# A minibinder against the minor tail protein

The target was the minor tail protein, or possibly one domain of it.

Target sequence: MRIVINAADDVLHRFGNQIGALGQGVGHRALARAVNRVTETVHGRVVRAIRKQSDIPTAIIRRQVGKRLARPGGLGAIQGEVWSKGKPISLKHFRARQFSFGVKAKWGGQWHEYQSAFMGPRPGMIAAKLGGHVWARTSSARLPIEMLYGPAVPEELVRGESERVFRETVATMLPQRIAHELGRLLPD

Starting binder: MSFEELLRKLNSSSKKDPPSLVREVKKMIKELKSGNEGKLSEEELEEFIMVALMLITRMRKEKKKEQ

Nothing was measured in the laboratory: every structure and every effect below was a computer prediction.

## The face of helix 3

With p.Met54Asn and p.Leu55Asp in binder helix 3, the predicted association with the target deteriorated sharply from that of the starting design, the current lead. Met54 had only grazed target Gln18, while Leu55 had rested against target Leu186. The mutant could not be placed reliably on the target. A charge beside a leucine was a plausible cause, since burying a carboxylate strips away its water, but the substitutions were not separated.

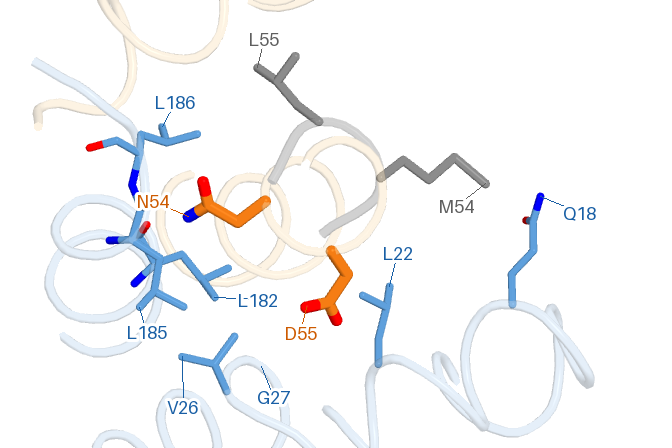
Substitutions p.Met54Asn and p.Leu55Asp, overlaid on the lead's pose near target Gln18 and Leu186, with old side chains gray, new ones orange and target residues blue. These views use one predicted model apiece and draw its polar contacts as dashes; a bond that most other predictions lack is treated as absent in the text.

Given p.Ile29Val in helix 2 and p.Ile56Arg in helix 3, predicted binding dropped steeply. Ile29 had touched target Ala179, and Ile56 had nestled among target Leu182, Leu185 and Leu186. No dependable complex emerged. Valine merely removed a carbon, whereas arginine brought a long, charged side chain into a leucine cluster and was the likelier culprit.

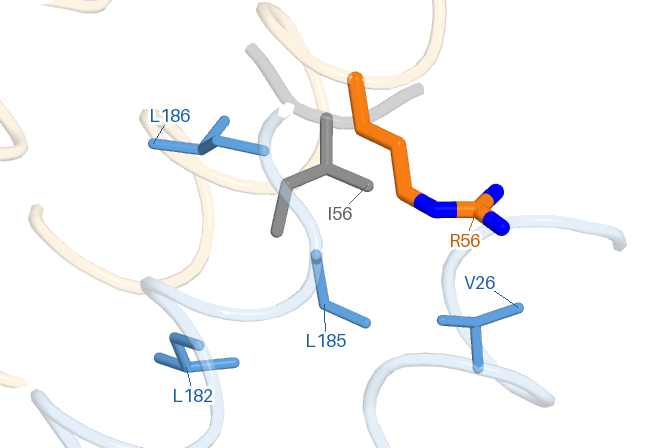
Substitution p.Ile56Arg beside target Leu182, Leu185 and Leu186.

The prediction for p.Glu46Arg with p.Leu53Arg placed the mutant far below the current lead. In helix 3, Glu46 had touched target Val11 and formed a salt bridge with target Arg14, while Leu53 had lain against target Ile19. The mutant's position was uncertain. Either setting like charges together or burying a new charge could have been responsible.

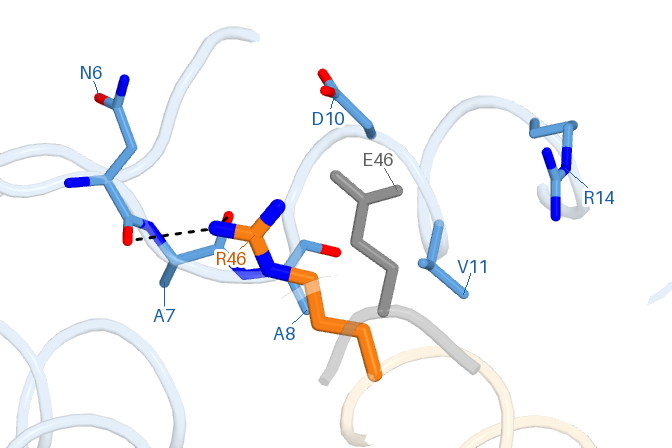
Substitution p.Glu46Arg near target Val11 and Arg14.

## The end of helix 2

Next came p.Lys33Trp with p.Met54Phe, and modelled binding was greatly diminished. Lys33, in helix 2, had leaned on target His180, and Met54 had skimmed target Gln18. Rigid aromatic rings may have fitted poorly where flexible chains had been, though without a trustworthy pose this remained conjecture.

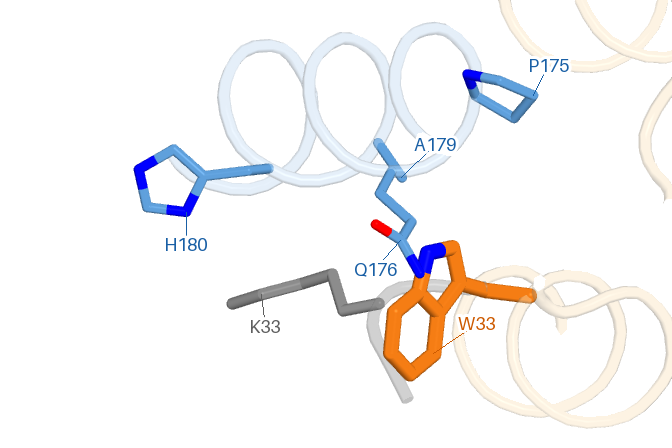
Substitution p.Lys33Trp, overlaid on the lead's pose near target Ala179 and His180.

There was reason to expect that p.Leu7Phe with p.Lys33Glu made binding stronger. Position 7, in helix 1, had no consistent target contact with either side chain. Glu33 kept the contact with target His180, added a hydrogen bond to it and reached target Ala179, while binder Glu46 gained a contact with target Ala8. A carboxylate is a good acceptor for a histidine's hydrogen, although Phe7 might also have helped through the binder's own fold. This mutant became the current lead.

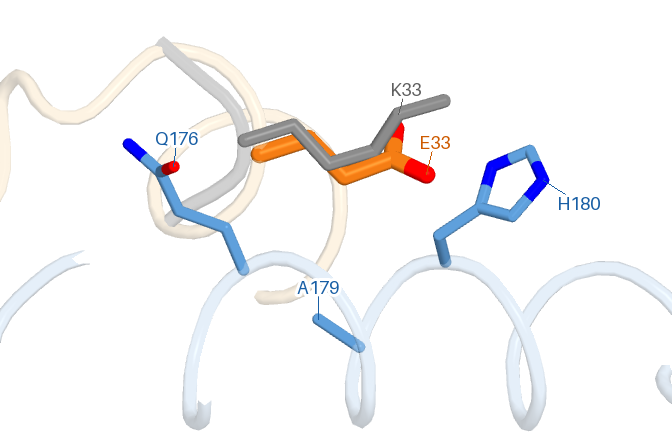
Substitution p.Lys33Glu beside target Gln176, Ala179 and His180.

Carrying p.Glu33Asn and p.Ile56Tyr, the binder was severely impaired in predicted binding relative to the new lead. Asparagine shortened and neutralized the partner of target His180, and tyrosine put a large ring where isoleucine had fitted among the target leucines. The model settled on no credible arrangement, and either change might have contributed.

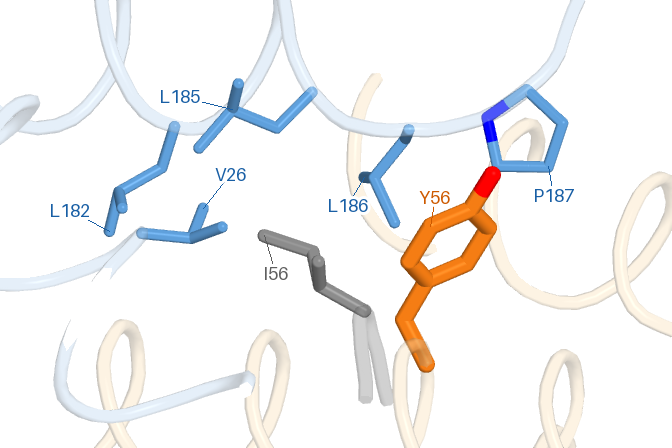
Substitution p.Ile56Tyr, overlaid on the lead's pose near target Leu182, Leu185 and Leu186.

## Around target Leu186

With p.Leu55Met and p.Ile56Leu, the modelled association weakened. Met55 only brushed target Leu186, and Leu56 kept target Leu185 and Leu186 but lost Leu182. Binder Leu53 also lost target Leu182, and binder Met54 lost target Ile19. New contacts, from binder Lys39, Leu45 and Phe48 to target Thr172, Leu174 and Ile178 respectively, did not compensate. Both replacements were hydrophobic, which suggested that shape mattered here as well.

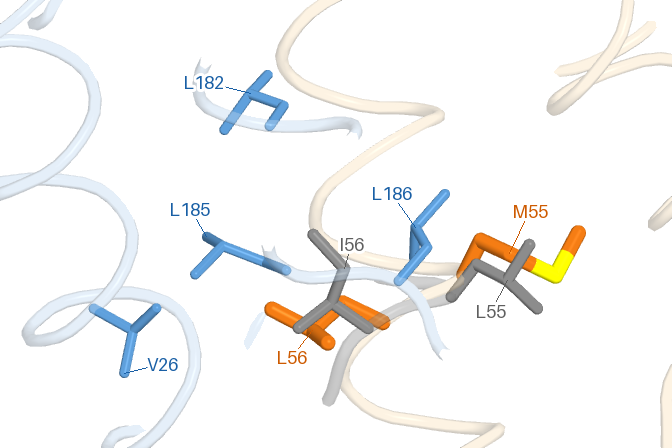
Substitutions p.Leu55Met and p.Ile56Leu beside target Leu182, Leu185 and Leu186.

Given p.Val25Tyr and p.Leu55Pro, computed binding fell far below that of the current lead. Val25 in helix 2 and Leu55 in helix 3 had both pressed against target Leu186, and the mutant had no well-defined placement. Tyrosine may have crowded the site, while proline, lacking a backbone amide hydrogen, may have distorted helix 3.

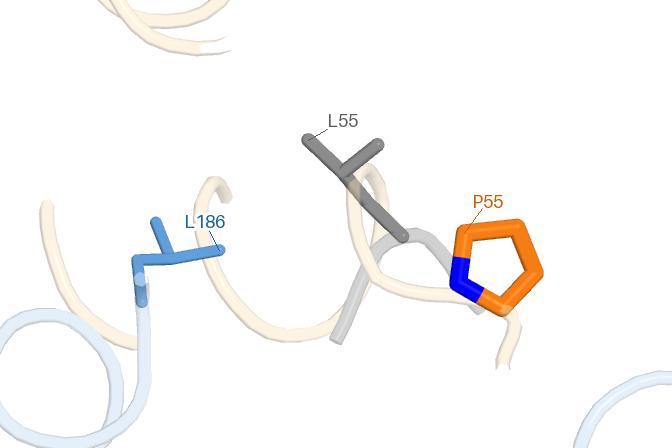
Substitution p.Leu55Pro, overlaid on the lead's pose beside target Leu186.

## Near target His180

The prediction for p.Glu33Tyr with p.Ser34Arg, both in helix 2, put the mutant far behind the current lead. Tyr33 still touched target His180 but had neither the hydrogen bond nor the contact with target Ala179. Ser34 had grazed target Gln176, whereas Arg34 found no lasting partner. Binder Leu32 also lost target Ala179. Simple contact with the histidine seemed a poor replacement for the glutamate's interactions.

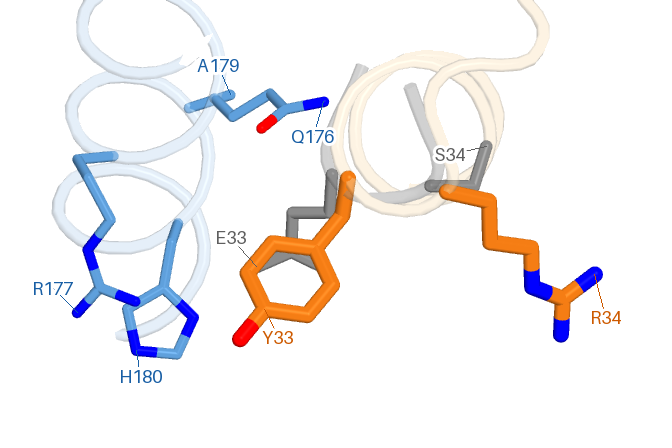
Substitutions p.Glu33Tyr and p.Ser34Arg near target Gln176, Arg177, Ala179 and His180.

When p.Glu33Thr and p.Gly35Leu were examined, expected binding was much reduced. The shorter Thr33 lost target His180 and only skimmed target Gln176 and Ala179. In the adjoining loop, Leu35 gave up the glycine's faint contact with target Gln176 and may have restricted the turn. Binder Ile29 lost target Gly183, although binder Leu40 and Phe48 gained target Pro175 and Ile178, respectively. Again the missing hydrogen bond was a plausible, unproven cause.

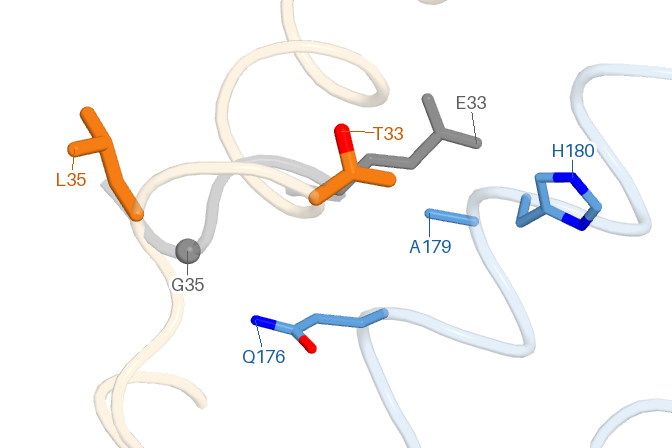
Substitutions p.Glu33Thr and p.Gly35Leu near target Gln176, Ala179 and His180.

## The middle of the interface

There was reason to expect that p.Ile49Lys with p.Met54Lys made binding far weaker. In helix 3 of the current lead, Ile49 lay among target Val11, Leu31 and Ile178, and Met54 against target Gln18 and Ile19. No reliable complex was obtained. Those partners offered no negative charge to offset a buried lysine, which probably mattered most in the nonpolar surroundings of position 49.

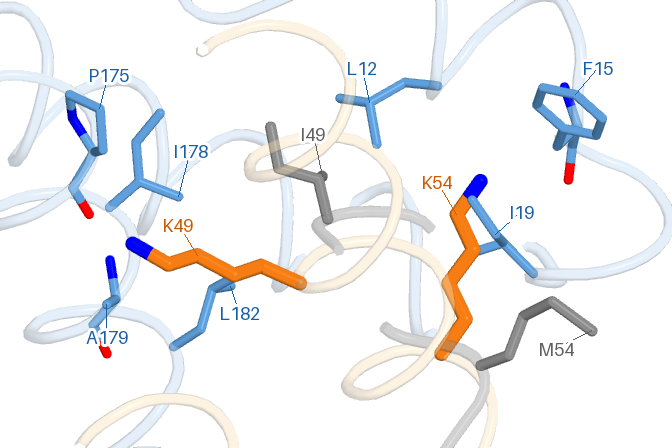
Substitutions p.Ile49Lys and p.Met54Lys, overlaid on the lead's pose near target Phe15, Ile19 and Ile178.

Carrying p.Ile29Val and p.Leu32Val in helix 2, the binder was improved in predicted binding. Both valines retained target Ala179; Val29 exchanged target Gly183 for Leu186, and Val32 added target Pro175. Binder Lys26 gained a hydrogen bond to the backbone of target Asp188, and binder Lys39 a salt bridge with target Glu168. Contacts of binder Lys26 with target Leu186 and binder Glu46 with target Val11 disappeared.

The smaller side chains may have let helix 2 settle more snugly, though neither could be credited alone. The presence of Val29 here also strengthened the suspicion that Arg56 had caused the earlier loss. This mutant became the current lead.

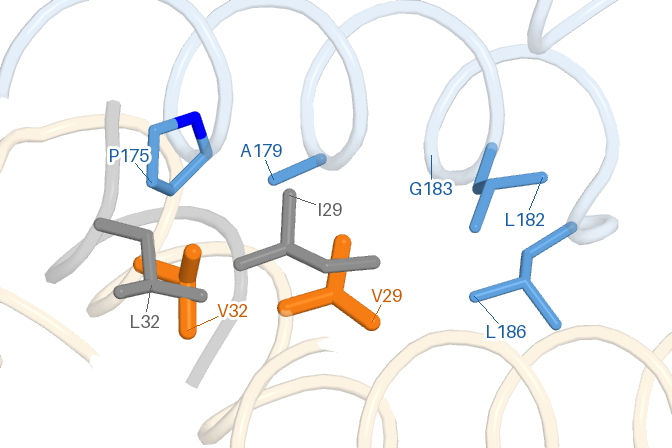
Substitutions p.Ile29Val and p.Leu32Val beside target Pro175, Ala179, Gly183 and Leu186.

## The polar rim

With p.Lys26Leu and p.Lys39Arg, the predicted association deteriorated markedly. Lys26, in helix 2, had hydrogen-bonded to the backbone of target Pro187 and Asp188. Lys39, in the loop, had paired with target Glu168 and touched target Ala171. The mutant could not be positioned with confidence. Arginine preserved the charge, whereas a leucine side chain cannot donate hydrogen bonds, so suspicion fell more on position 26.

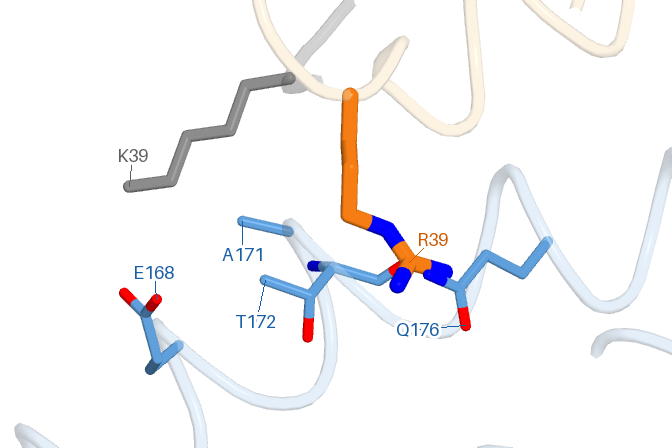
Substitution p.Lys39Arg, overlaid on the lead's pose near target Glu168 and Ala171.

Given p.Phe3Leu and p.Glu42Gln, predicted binding stayed about level. Position 3, in helix 1, remained without a regular target partner. Glu42 in helix 3 had also lacked one, and Gln42 merely brushed target Ala8, while binder Glu46 regained target Val11. These peripheral changes apparently mattered little and were not carried forward.

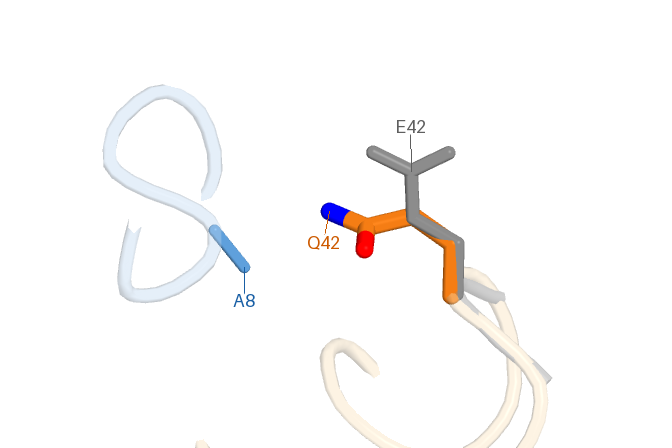
Substitution p.Glu42Gln near target Ala8.

## Helix 3 and its flanking contacts

The prediction for p.Glu33Lys with p.Ile56Arg ranked the mutant far beneath the current lead, and no convincing pose was found. The first substitution removed the glutamate that bonded to target His180, and the second again directed a charge at the target leucines. Because the starting design had formed a complex with Lys33, Arg56 was the more probable source of disruption.

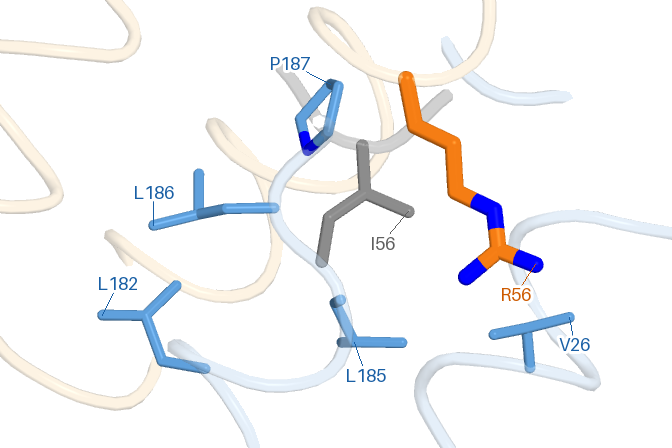
Substitution p.Ile56Arg near target Val26, Leu182, Leu185 and Leu186.

When p.Lys26Pro and p.Leu53Ile were examined, computed binding was greatly diminished. Lys26 had bonded to the target's terminal backbone, and Leu53 had fitted against target Ile19, Gly27 and Leu182. The mutant's placement was unresolved. Proline could not supply those hydrogen bonds and might have bent helix 2, so the result said little about isoleucine at position 53.

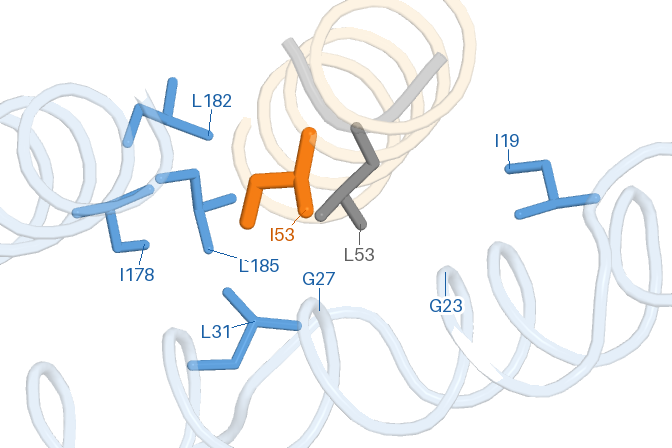
Substitution p.Leu53Ile near target Ile19, Gly27 and Leu182.

There was reason to expect that p.Ala52Asn with p.Arg60Thr, both in helix 3, made binding weaker. Position 52 still touched target Leu182, and position 60 still touched target Leu22. Elsewhere, binder Val29, Glu33 and Ile49 lost target Leu186, Ala179 and Val11, respectively. Binder Glu46 gained target Val11 but approached the like charge of target Asp10. The local contacts did not explain the decline, though a larger, polar residue at position 52 may have shifted the fit.

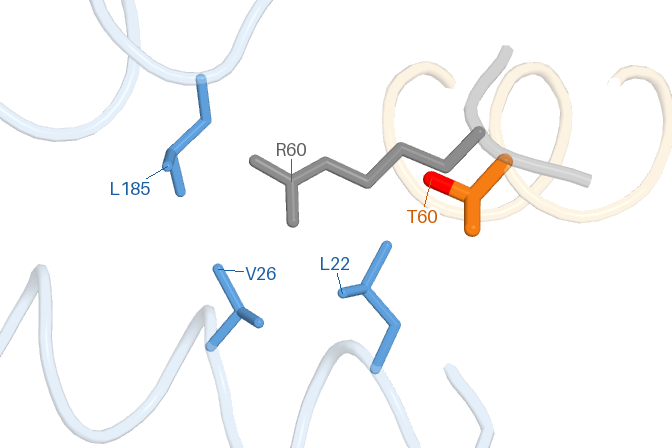
Substitution p.Arg60Thr near target Leu22, Val26 and Leu185.

Carrying p.Lys26Arg and p.Ile56Tyr, the binder was heavily impaired in predicted binding. Arg26 kept the hydrogen bond to the backbone of target Pro187 but only rested against target Asp188. Tyr56 retained target Leu185 and reached target Val26, while losing target Leu182 and Leu186. Binder Val29 also lost target Leu186, and binder Glu46 regained target Val11. The ring seemed ill suited to the isoleucine's niche, though the lost hydrogen bond may have contributed.

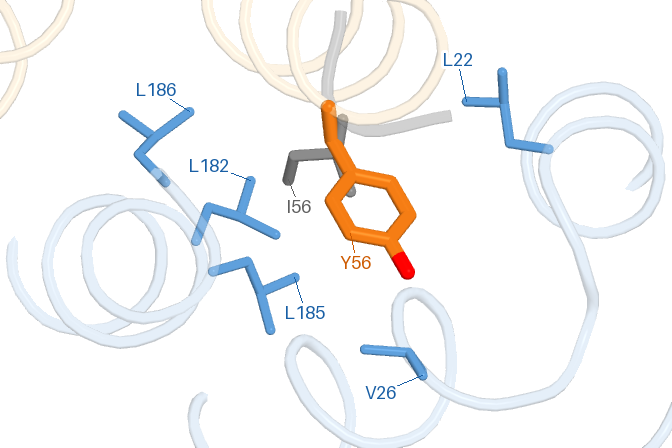
Substitution p.Ile56Tyr beside target Val26, Leu182, Leu185 and Leu186.

## What the target wanted from a binder

The best design overall carried p.Leu7Phe, p.Ile29Val, p.Leu32Val and p.Lys33Glu. Its predicted binding was far better than that of the starting design, and its interface was modelled with confidence.

Final binder: MSFEELFRKLNSSSKKDPPSLVREVKKMVKEVESGNEGKLSEEELEEFIMVALMLITRMRKEKKKEQ

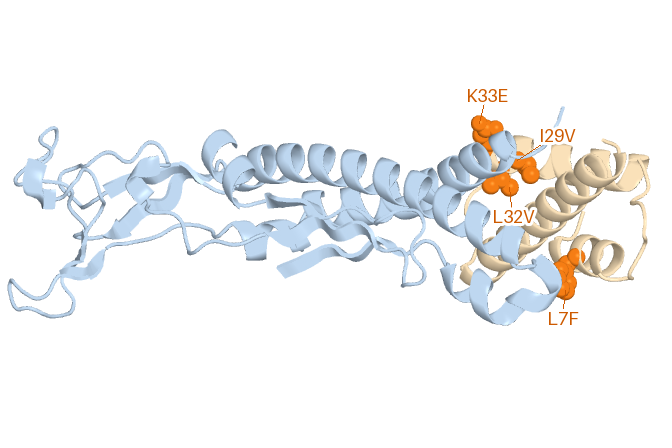
The whole final complex, with the target pale blue, the binder pale orange and side chains that differ from the start as orange spheres.

The predictions favored an aliphatic face on binder helix 3. Ile49 met target Val11, Leu31 and Ile178; Ala52 and Leu53 met target Leu182; and Leu55 and Ile56 met target Leu186, with Ile56 also reaching Leu182 and Leu185. Binder Leu45, Phe48 and Met50 extended this nonpolar surface but were never varied. On helix 2, the favored pair was Val29 and Val32, small side chains lying over target Ala179.

At the rim, the predictions favored matched polar partners: binder Glu33 for target His180, binder Lys26 for the backbone of target Pro187 and Asp188, and binder Lys39 and Glu46 for target Glu168 and Arg14, respectively.

Because substitutions always came in pairs, the warnings applied to single positions only by inference. The predictions disfavored charges at binder positions 49, 53, 55 and 56, proline in the contacting helices, bulky rings at positions 25, 33, 54 and 56, and removal of the rim's hydrogen bonds or salt bridges. Against the target's leucine cluster, they preferred Leu55 and Ile56 even to a closely similar hydrophobic pair.